The target was an ArnR1-like winged helix-turn-helix domain-containing protein from a marine sediment metagenome, possibly just one domain of it. The site was a largely helical surface that mixed nonpolar side chains with charged and polar ones. The binder was a 116-residue nanobody, numbered here sequentially, as is the target. All structures and outcomes below are computed predictions, untested by experiment.

Target sequence: MAITDFIREAPPISVDAEDAFVDIFRNKQSITKTDLTRAFIDSTGGGAPIRELDEVVHELIEAGLLRSRSAGSETLYTLTPQGVKLHSLLDS

Starting nanobody: QVQLVESGGGLVRTGGSLRLSCAASGSISGILLAKWYRQAPGLQREWIATITAGRLRKYASSVEGRFTGSRENEETVYLYLNNLEPEDTAVYYCEVHLRDDDPSYWGQGTQVTVSS

Predicted structure:
């Protein structure tokens, strides 16, 4: 962790990351980690770092908005009911 | 009964900083999403920031880089206003959506006045 990271502020979870979250889950409630990563890159035009995706996923899981489980050699992410509500509020 | 209170406004000089607070009290499941708005005299209410439980955050271009939102805990969010300009003078409002409740809640507003 860099010394300059004393507070949790906007740059790591940016406008691009929020828009990607809205776009990615607009027509689905579950997605594999592989597909999520590809969709994130596509949605942001490669402009947001993959590290930012990892941070967003972690924060959503910590907040009870997303859950993960193993599906063979892959990770599956699913919106919780509160995650569905959050998505609806952001996409309106 | 949920009550939403904004606070932290005041009179500050150009270049100054303030921290606005939006606190939801009562039996609550926690804040899912908070939106900050402002309304200057004679103008329409303007959205300026969105803060979520998942730490997703978005800002209007007019305040991006100067204002920062954060979530203190399940009941309280902040909006840090930095490098304030006279054009930022307005009543600031927060609208809160809770995790387990359908309606949104609005506070009474807090006045921010930036003098030159």
């Amino acid at each position: 962790m860099a010394i300059t990271d004393f507070i949790r502020e906007a740059p790591p979870i940016s406008v691009d990351a929020e828009d990607a979250f809205v776009d990615i889950f607009r027509n689905k409630q579950s997605i594999t980690k592989t597909d999520l990563t590809r969709a994130f890159i596509d949605s942001t035009g490669g402009g947001a770092p993959i590290r930012e995706l990892d941070e967003v996923v972690h924060e959503l899981i910590e907040a009870g908005l997303l859950r993960s489980r193993s599906a063979g050699s892959e990770t599956l992410y699913t919106l919780t009911p509160q995650g569905v509500k959050l998505h609806s509020l952001l996409d309106s | 009964q949920v009550q939403l209170v904004e606070s932290g406004g005041g009179l500050v000089r150009t270049g100054g900083s303030l921290r606005l607070s939006c606190a939801a009290s009562g039996s609550i499941s926690g804040i899912l999403l908070a939106k900050w708005y402002r309304q200057a005299p004679g103008l329409q209410r303007e959205w300026i920031a969105t803060i979520t439980a998942g730490r997703l955050r978005k800002y209007a271009s007019s305040v991006e880089g100067r204002f920062t939102g954060s979530r203190e805990n399940e009941e309280t969010v902040y909006l840090y206003l930095n490098n304030l300009e006279p054009e930022d003078t307005a009543v600031y409002y927060c609208e809160v959506h809770l995790r387990d409740d359908d309606p949104s809640y609005w506070g009474q507003g807090t006045q921010v006045t930036v003098s030159s």

At the start, the nanobody's CDR1 loop rested on target K85, L86, L89 and L90. CDR2 reached from target I13 and F21 across to E59 and L86, and CDR3 hydrogen-bonded to target A63, Q82 and K85. Each mutant was made from the best design so far and compared with it. Residues belong to the binder unless labelled as the target's.

## Mutant 1: A53T and R99F

A53 in CDR2 grazed target A63 and L65, while R99 in CDR3 hydrogen-bonded to target Q82 and the backbone of target A63. Replacing both greatly reduced predicted binding. No reliable pose emerged, so neither edit could be singled out, and the starting design was kept.

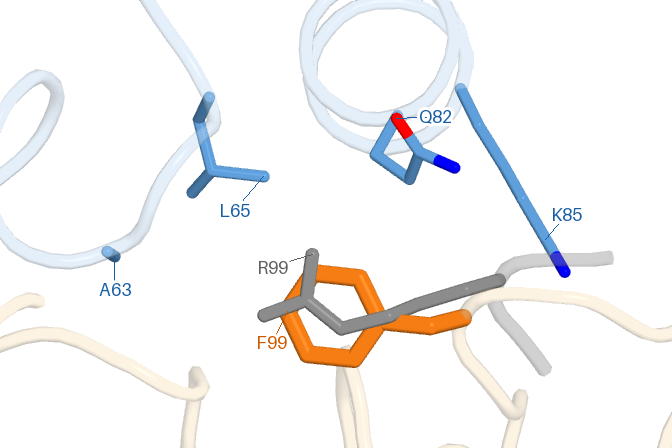
R99F beside target A63, L65, Q82 and K85, with the old side chain gray, the new one orange and target residues blue. In every panel, a dashed line is a polar contact in that particular model; only those that persist from model to model count as bonds in the text.

## Mutant 2: L56W and R99P

L56 in CDR2 packed against target I13, F21 and V56, and R99 made the hydrogen bonds just described. This pair fell far behind in the prediction, again without a dependable pose. Tryptophan may have been too large for the leucine's place, or proline may have distorted CDR3.

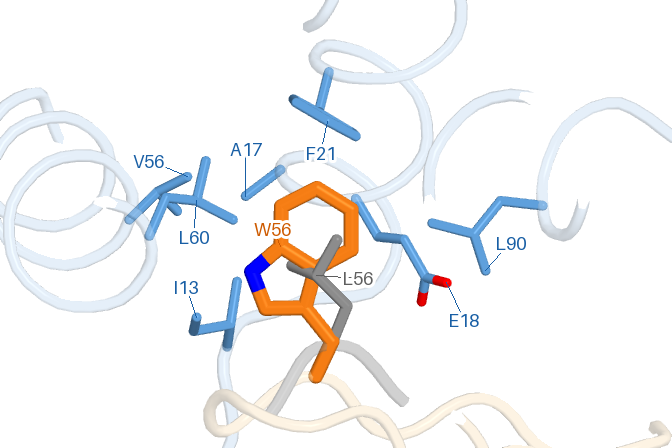
L56W among target I13, F21, V56 and L60.

## Mutant 3: R55V

R55 in CDR2 lay against target E59 and formed a salt bridge with it. The mutant outperformed the starting design in silico, and R55V was carried forward.

Valine packed on target A10, V56 and E59. L56 gained contact with target A17, while L33 lost target L89. An exposed salt bridge competes with water and often contributes little, so compact nonpolar packing was probably worth more here.

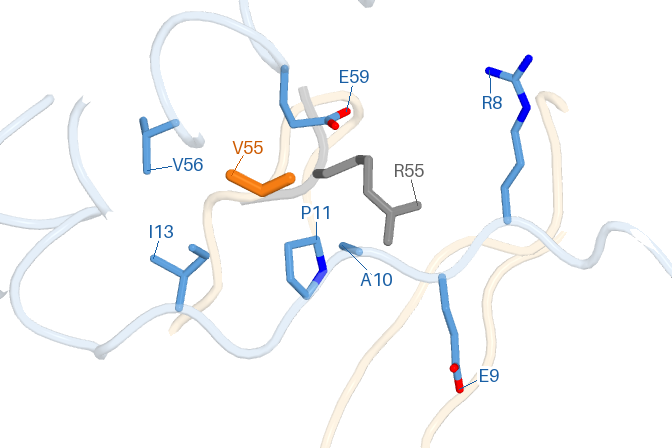
R55V with target A10, I13, V56 and E59.

## Mutant 4: K58M and R99Y

K58 in CDR2 touched target E18 and formed a salt bridge with target D19. R99 hydrogen-bonded to target A63, Q82 and K85. Predicted binding was reduced, and both edits were dropped.

Methionine only brushed target E18 and L90. Tyrosine kept a bond to the target A63 backbone and packed on target L65 and Q82, but lost the other hydrogen bonds. Removing a positive charge beside two acidic residues was a plausible cost, though it was not isolated.

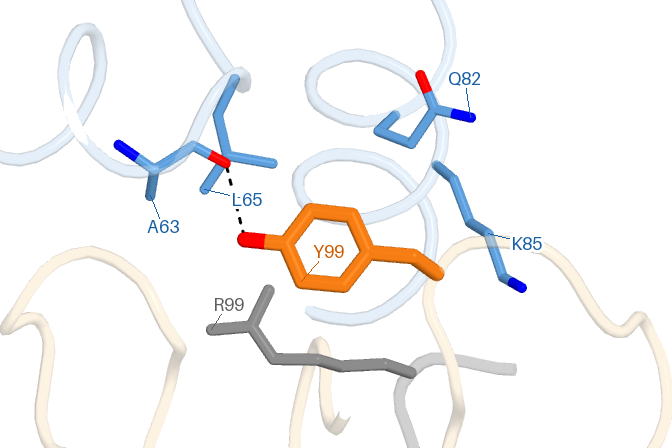
R99Y beside target A63, L65, Q82 and K85.

## Mutant 5: R57H and D100Q

R57 in CDR2 made only marginal contact with target E18, and D100 in CDR3 hydrogen-bonded to target Q82. The mutant came out ahead in the prediction and became the best design so far, now carrying R55V, R57H and D100Q.

Histidine remained at the fringe of target E18, while glutamine lost the hydrogen bond and merely grazed target Q82 and K85. These contacts did not explain the gain or show which edit supplied it.

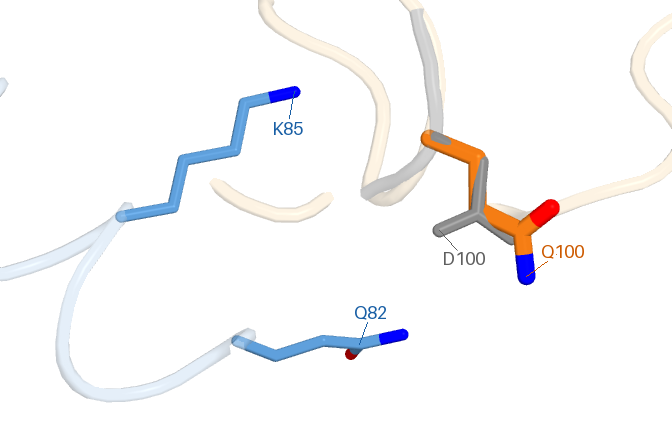
D100Q near target Q82 and K85.

## Mutant 6: L98M

L98 in CDR3 met the target through a backbone hydrogen bond to target K85. Methionine here was predicted to impair binding.

That bond survived and V55 gained contact with target I13, but neighbouring R99 lost its backbone bond to target K85. The leucine side chain may have helped indirectly, by holding the loop in shape.

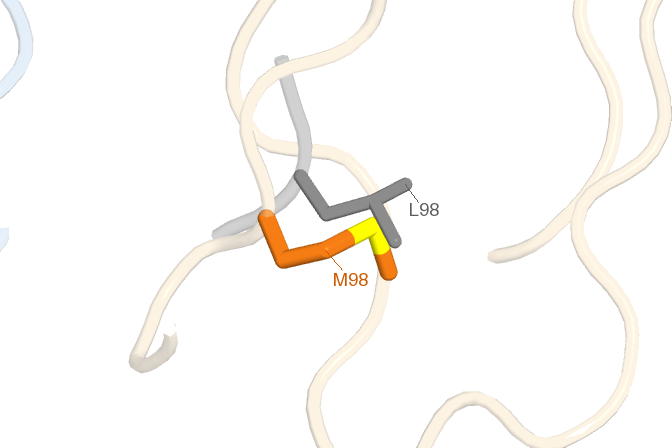
L98M, with no target residue near enough to be drawn.

## Mutant 7: L33A

L33 in CDR1 packed on target L86 and L90. With alanine in its place, the design underperformed in silico.

The pose shifted, leaving alanine in faint contact with target L89. T52 and L56 moved onto target L90, but K58 lost its salt bridge with target D19. In this setting, the new packing apparently did not repay what was lost.

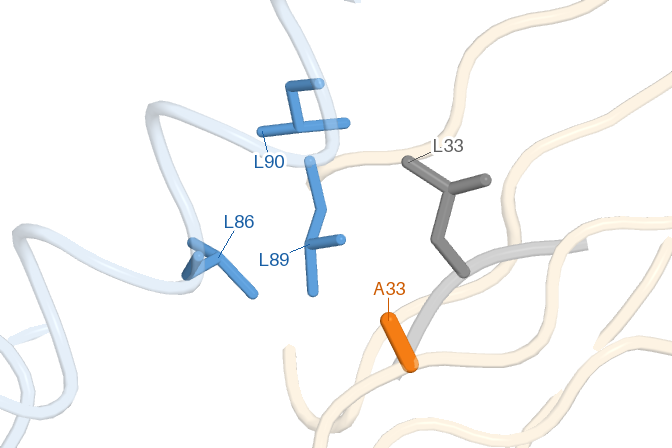
L33A facing target L86, L89 and L90.

## Mutant 8: G54D and D101K

G54 in CDR2 sat in light contact with target E59, L60, A63 and L65. D101 in CDR3 made a backbone hydrogen bond to target K85. Predicted binding was sharply reduced.

The nanobody took a different pose, with D54 paired to target R38 and K101 bonded to target K33, both outside the original site. Aspartate near target E59, or lysine near target K85, could have caused repulsion. The new polar contacts evidently did not compensate.

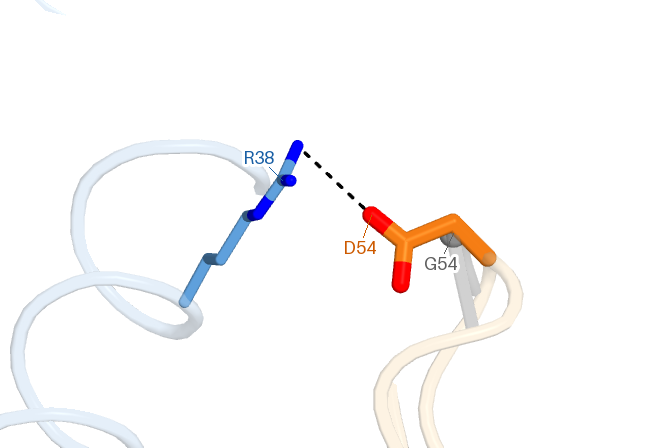
G54D with target R38, the two binders superimposed.

## Mutant 9: L32W and D101W

L32 in CDR1 packed on target K85 and L86, next to the backbone bond between D101 and target K85. The double tryptophan mutant underperformed badly in silico. It gave no trustworthy pose. Crowding around target K85 was one possible cause, but either edit could have been responsible.

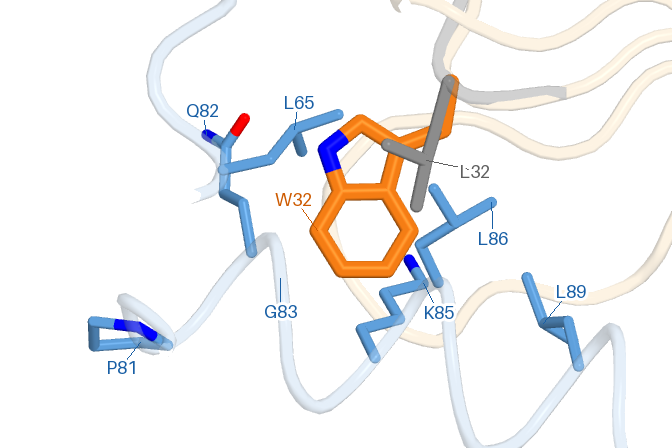
L32W overlaid on the earlier design's pose, near target L65, Q82, K85 and L86.

## Mutant 10: G54H and L56R

G54 skimmed target E59, L60, A63 and L65, while L56 packed on target A17, E18, F21 and L60. Together, the edits were predicted to impair binding severely.

In a shifted pose, histidine lay on target A63 and L65, and arginine on target V15. Both L33 and T52 lost target L86. A charged arginine probably suited the leucine's mostly nonpolar surroundings poorly, although histidine may have shared the blame.

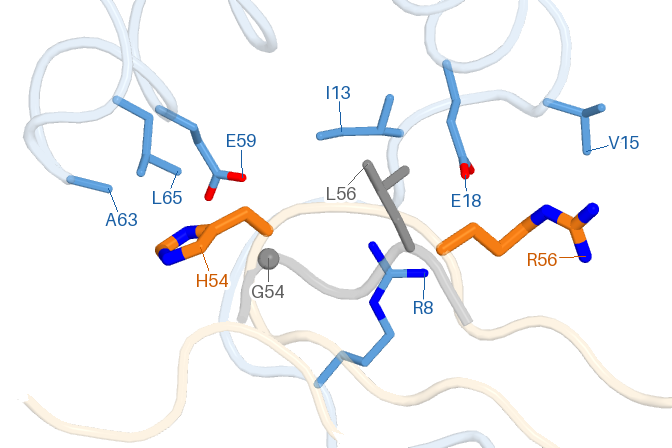
L56R and G54H with target V15, E18, A63 and L65, the two binders superimposed.

## Mutant 11: A53S and L98F

A53 lightly touched target A63 and L65, and L98 made its backbone bond to target K85. This mutant came out far behind in the prediction.

Both new residues kept those contacts, but R99 lost its backbone bond to target K85, as it had with L98M. That again suggested a disturbed CDR3, though so small a change in contacts did not account for the size of the drop.

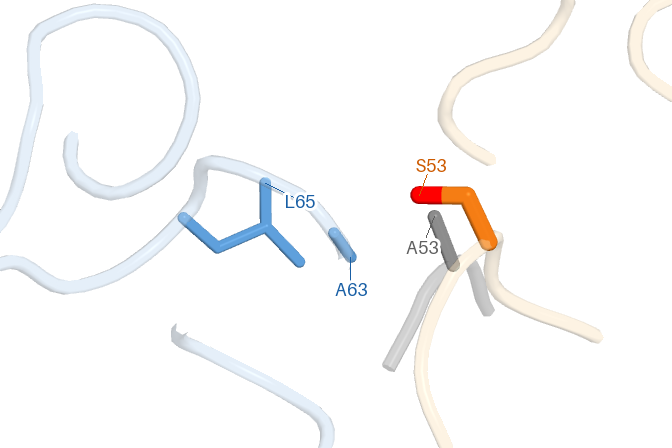
A53S beside target A63 and L65.

## Mutant 12: A53T

This time the alanine at the edge of target A63 and L65 was changed alone. Predicted binding was reduced.

Threonine gained no firmer contact, and the pose shifted so that L33 traded target L90 for target L89. Position 53 seemed to prefer a small nonpolar side chain. This edit may therefore have contributed to the result for mutant 1.

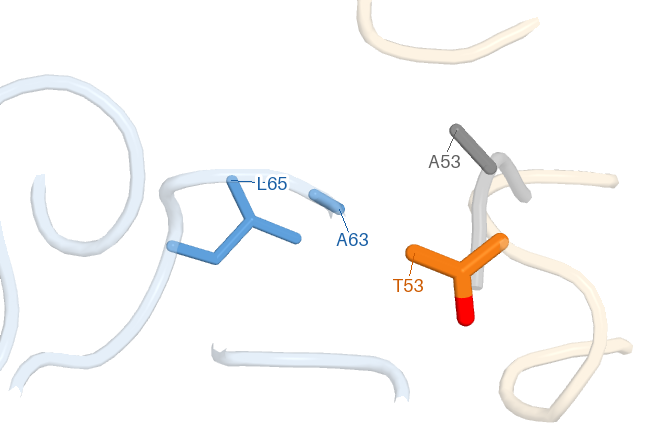
A53T beside target A63 and L65.

## Mutant 13: L33A and G54I

L33 packed on target L86 and L90, whereas G54, with no side chain, only approached target E59, L60, A63 and L65. The pair outperformed the best design so far in silico, and both edits were carried forward.

The pose shifted, and isoleucine packed on target E59, L60, L65 and L86. A33 settled on target L89, T52 reached target L90, and K35 hydrogen-bonded to target S92, while L56 gave up target A17 and L60.

Because L33A alone had lowered predicted binding in the same design, the gain probably depended on isoleucine filling a nonpolar hollow. G54I was not tried alone, so alanine may have helped by making room for the new pose.

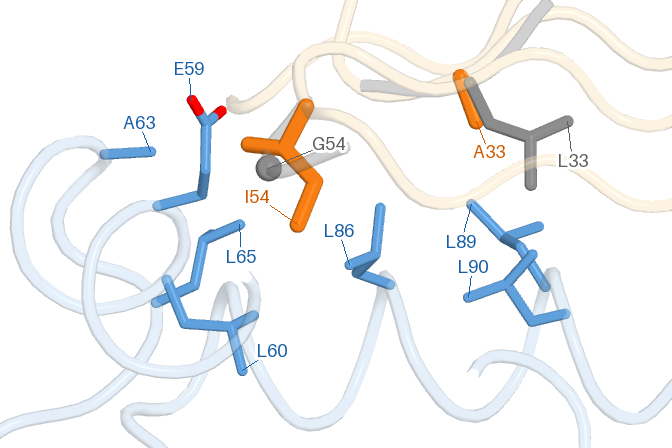
G54I and L33A with target E59, L60, L65, L86, L89 and L90.

## Mutant 14: T50S and L98V

T50 in CDR2 brushed target L89 and L90, and L98 still made its backbone bond to target K85. The mutant came out behind in the prediction.

Serine grazed only target L89, valine kept the backbone bond, and I54 lost target L65. Each edit removed a carbon, which may have loosened the packing at the interface or within CDR3.

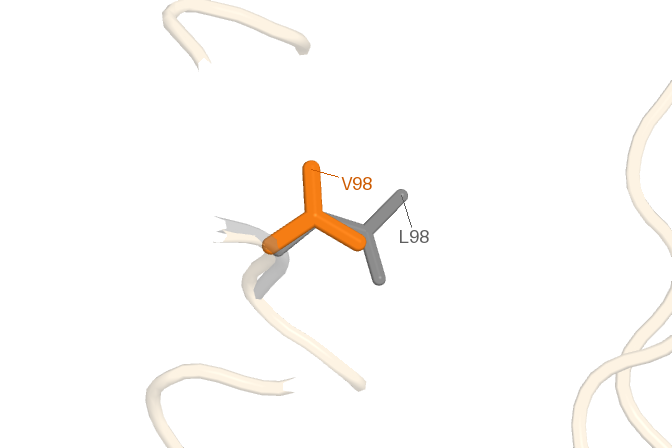
L98V, with no target residue within drawing range.

## Mutant 15: I54H and D102E

I54 packed on target E59, L60, L65 and L86, while D102 in CDR3 had only a glancing contact with target K85. Predicted binding was greatly reduced.

Glutamate stayed just as peripheral. Histidine touched target E59, A63, L65 and L86 but no longer target L60. A flat, polar ring likely fitted among the leucines less well than isoleucine, though D102E could not be ruled out.

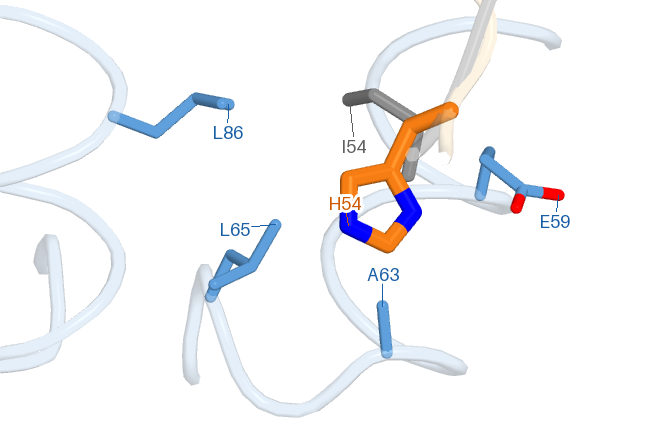
I54H with target E59, A63, L65 and L86, the two binders superimposed.

## Mutant 16: V55G

V55 now packed on target I13 and E59. The glycine mutant underperformed by a wide margin in silico.

Glycine made no lasting contact, and L56 exchanged target V56 for target I13. Lost packing and a more flexible loop probably both mattered. This suggested that R55V had done more than remove an arginine: the valine itself was useful.

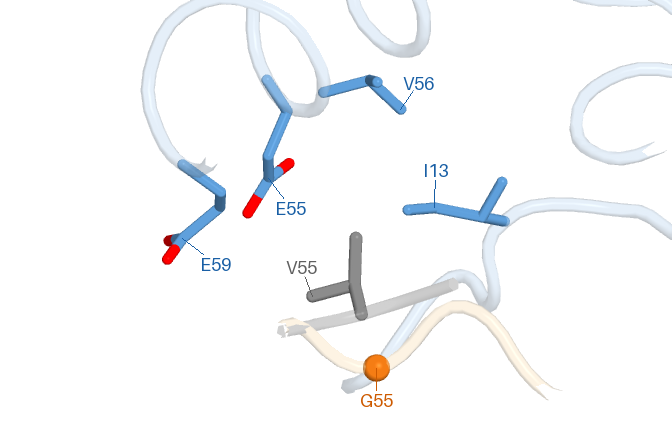
V55G beside target I13, E55, V56 and E59.

## Mutant 17: L56V and R99F

L56 packed on target E18, F21, V56 and L90. R99 hydrogen-bonded to target Q82 and the target A63 backbone. Predicted binding was improved, and both edits joined the best design so far.

Valine kept all four of the leucine's partners. Phenylalanine packed on target L65 and Q82 and made a backbone bond to the latter. H57 gained a backbone bond to target E18, while I54 lost target L65.

The smaller valine may have let CDR2 sit closer, and the ring may have covered target L65 well, but their contributions were not separated. R99F had also been part of mutant 1, a reminder that a poor pair need not contain two poor edits.

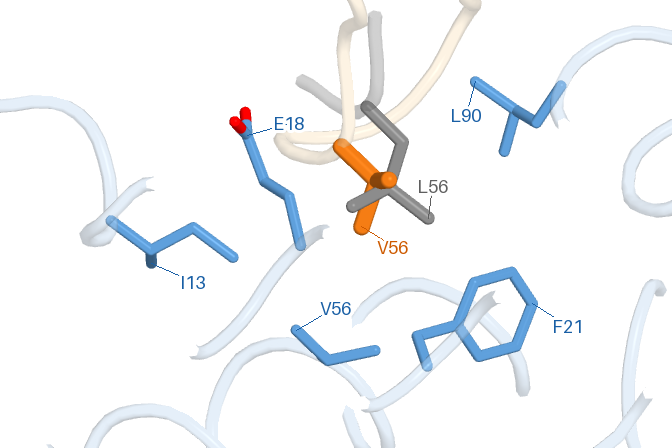
L56V among target I13, E18, F21, V56 and L90.

## Mutant 18: I54R

I54 packed on target E59, L60 and L86. Arginine here was predicted to impair binding severely.

The pose shifted, and the arginine only grazed target R8, forming no salt bridge with target E59. Burying a charge among leucines was probably too costly, in keeping with the earlier mutants carrying aspartate or histidine here.

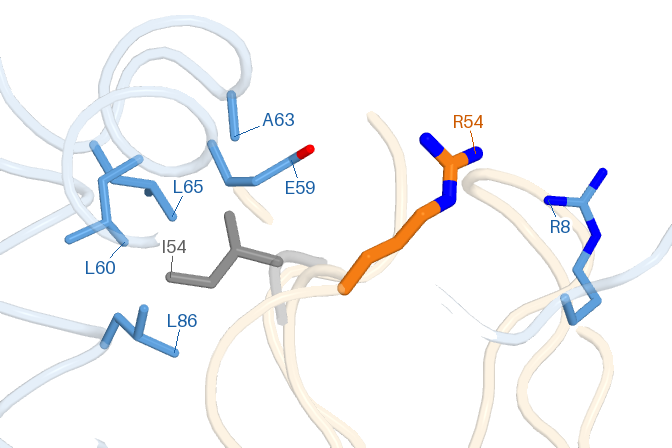
I54R with target R8, E59, L60, L65 and L86.

## The final design

Mutant 17 was the overall best, carrying L33A, G54I, R55V, L56V, R57H, R99F and D100Q. It came out far ahead of the starting design in the prediction, with a confidently modelled interface. Its framework also took part, with R19 and Y80 on target F6 and S70 hydrogen-bonded to target R8.

Final sequence: QVQLVESGGGLVRTGGSLRLSCAASGSISGILAAKWYRQAPGLQREWIATITAIVVHKYASSVEGRFTGSRENEETVYLYLNNLEPEDTAVYYCEVHLFQDDPSYWGQGTQVTVSS

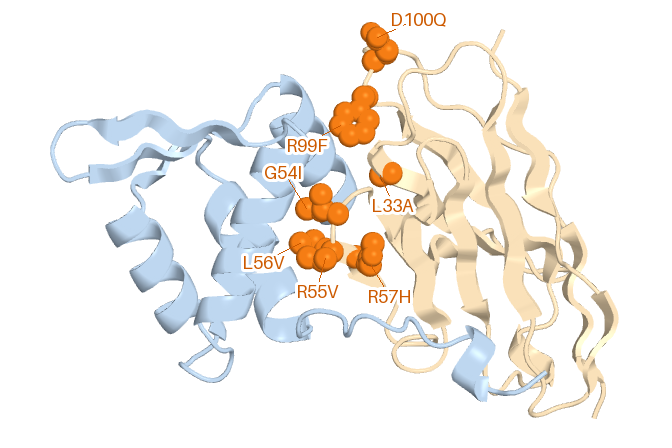
The whole final complex, with the target pale blue, the binder pale orange and the side chains that differ from the start as orange spheres.

## What this target wants from a binder

The predictions favored compact, branched, nonpolar side chains in CDR2: isoleucine at 54 against target L60 and L86, valine at 55 against target I13 and E59, and valine or leucine at 56 against target F21, V56 and L90. L32, T50 and T52 added packing on the target's leucines, and phenylalanine at 99 covered target L65 and Q82 in the best combination. Alanine at 33 was favored only alongside I54.

Around this core, the best design kept polar contacts from K58 to target D19, from K35 to target S92, and from the CDR3 backbone to target Q82 and K85. The predictions also favored retaining A53 and L98, although neither side chain made much contact with the target.

They argued against arginine at 54, glycine at 55 and threonine at 53. Less certainly, because these came in pairs, they disfavored aspartate or histidine at 54, tryptophan or arginine at 56, and bulky replacements at 32 and 101. Overall, they favored a close nonpolar fit at the center, with charged side chains kept to the rim.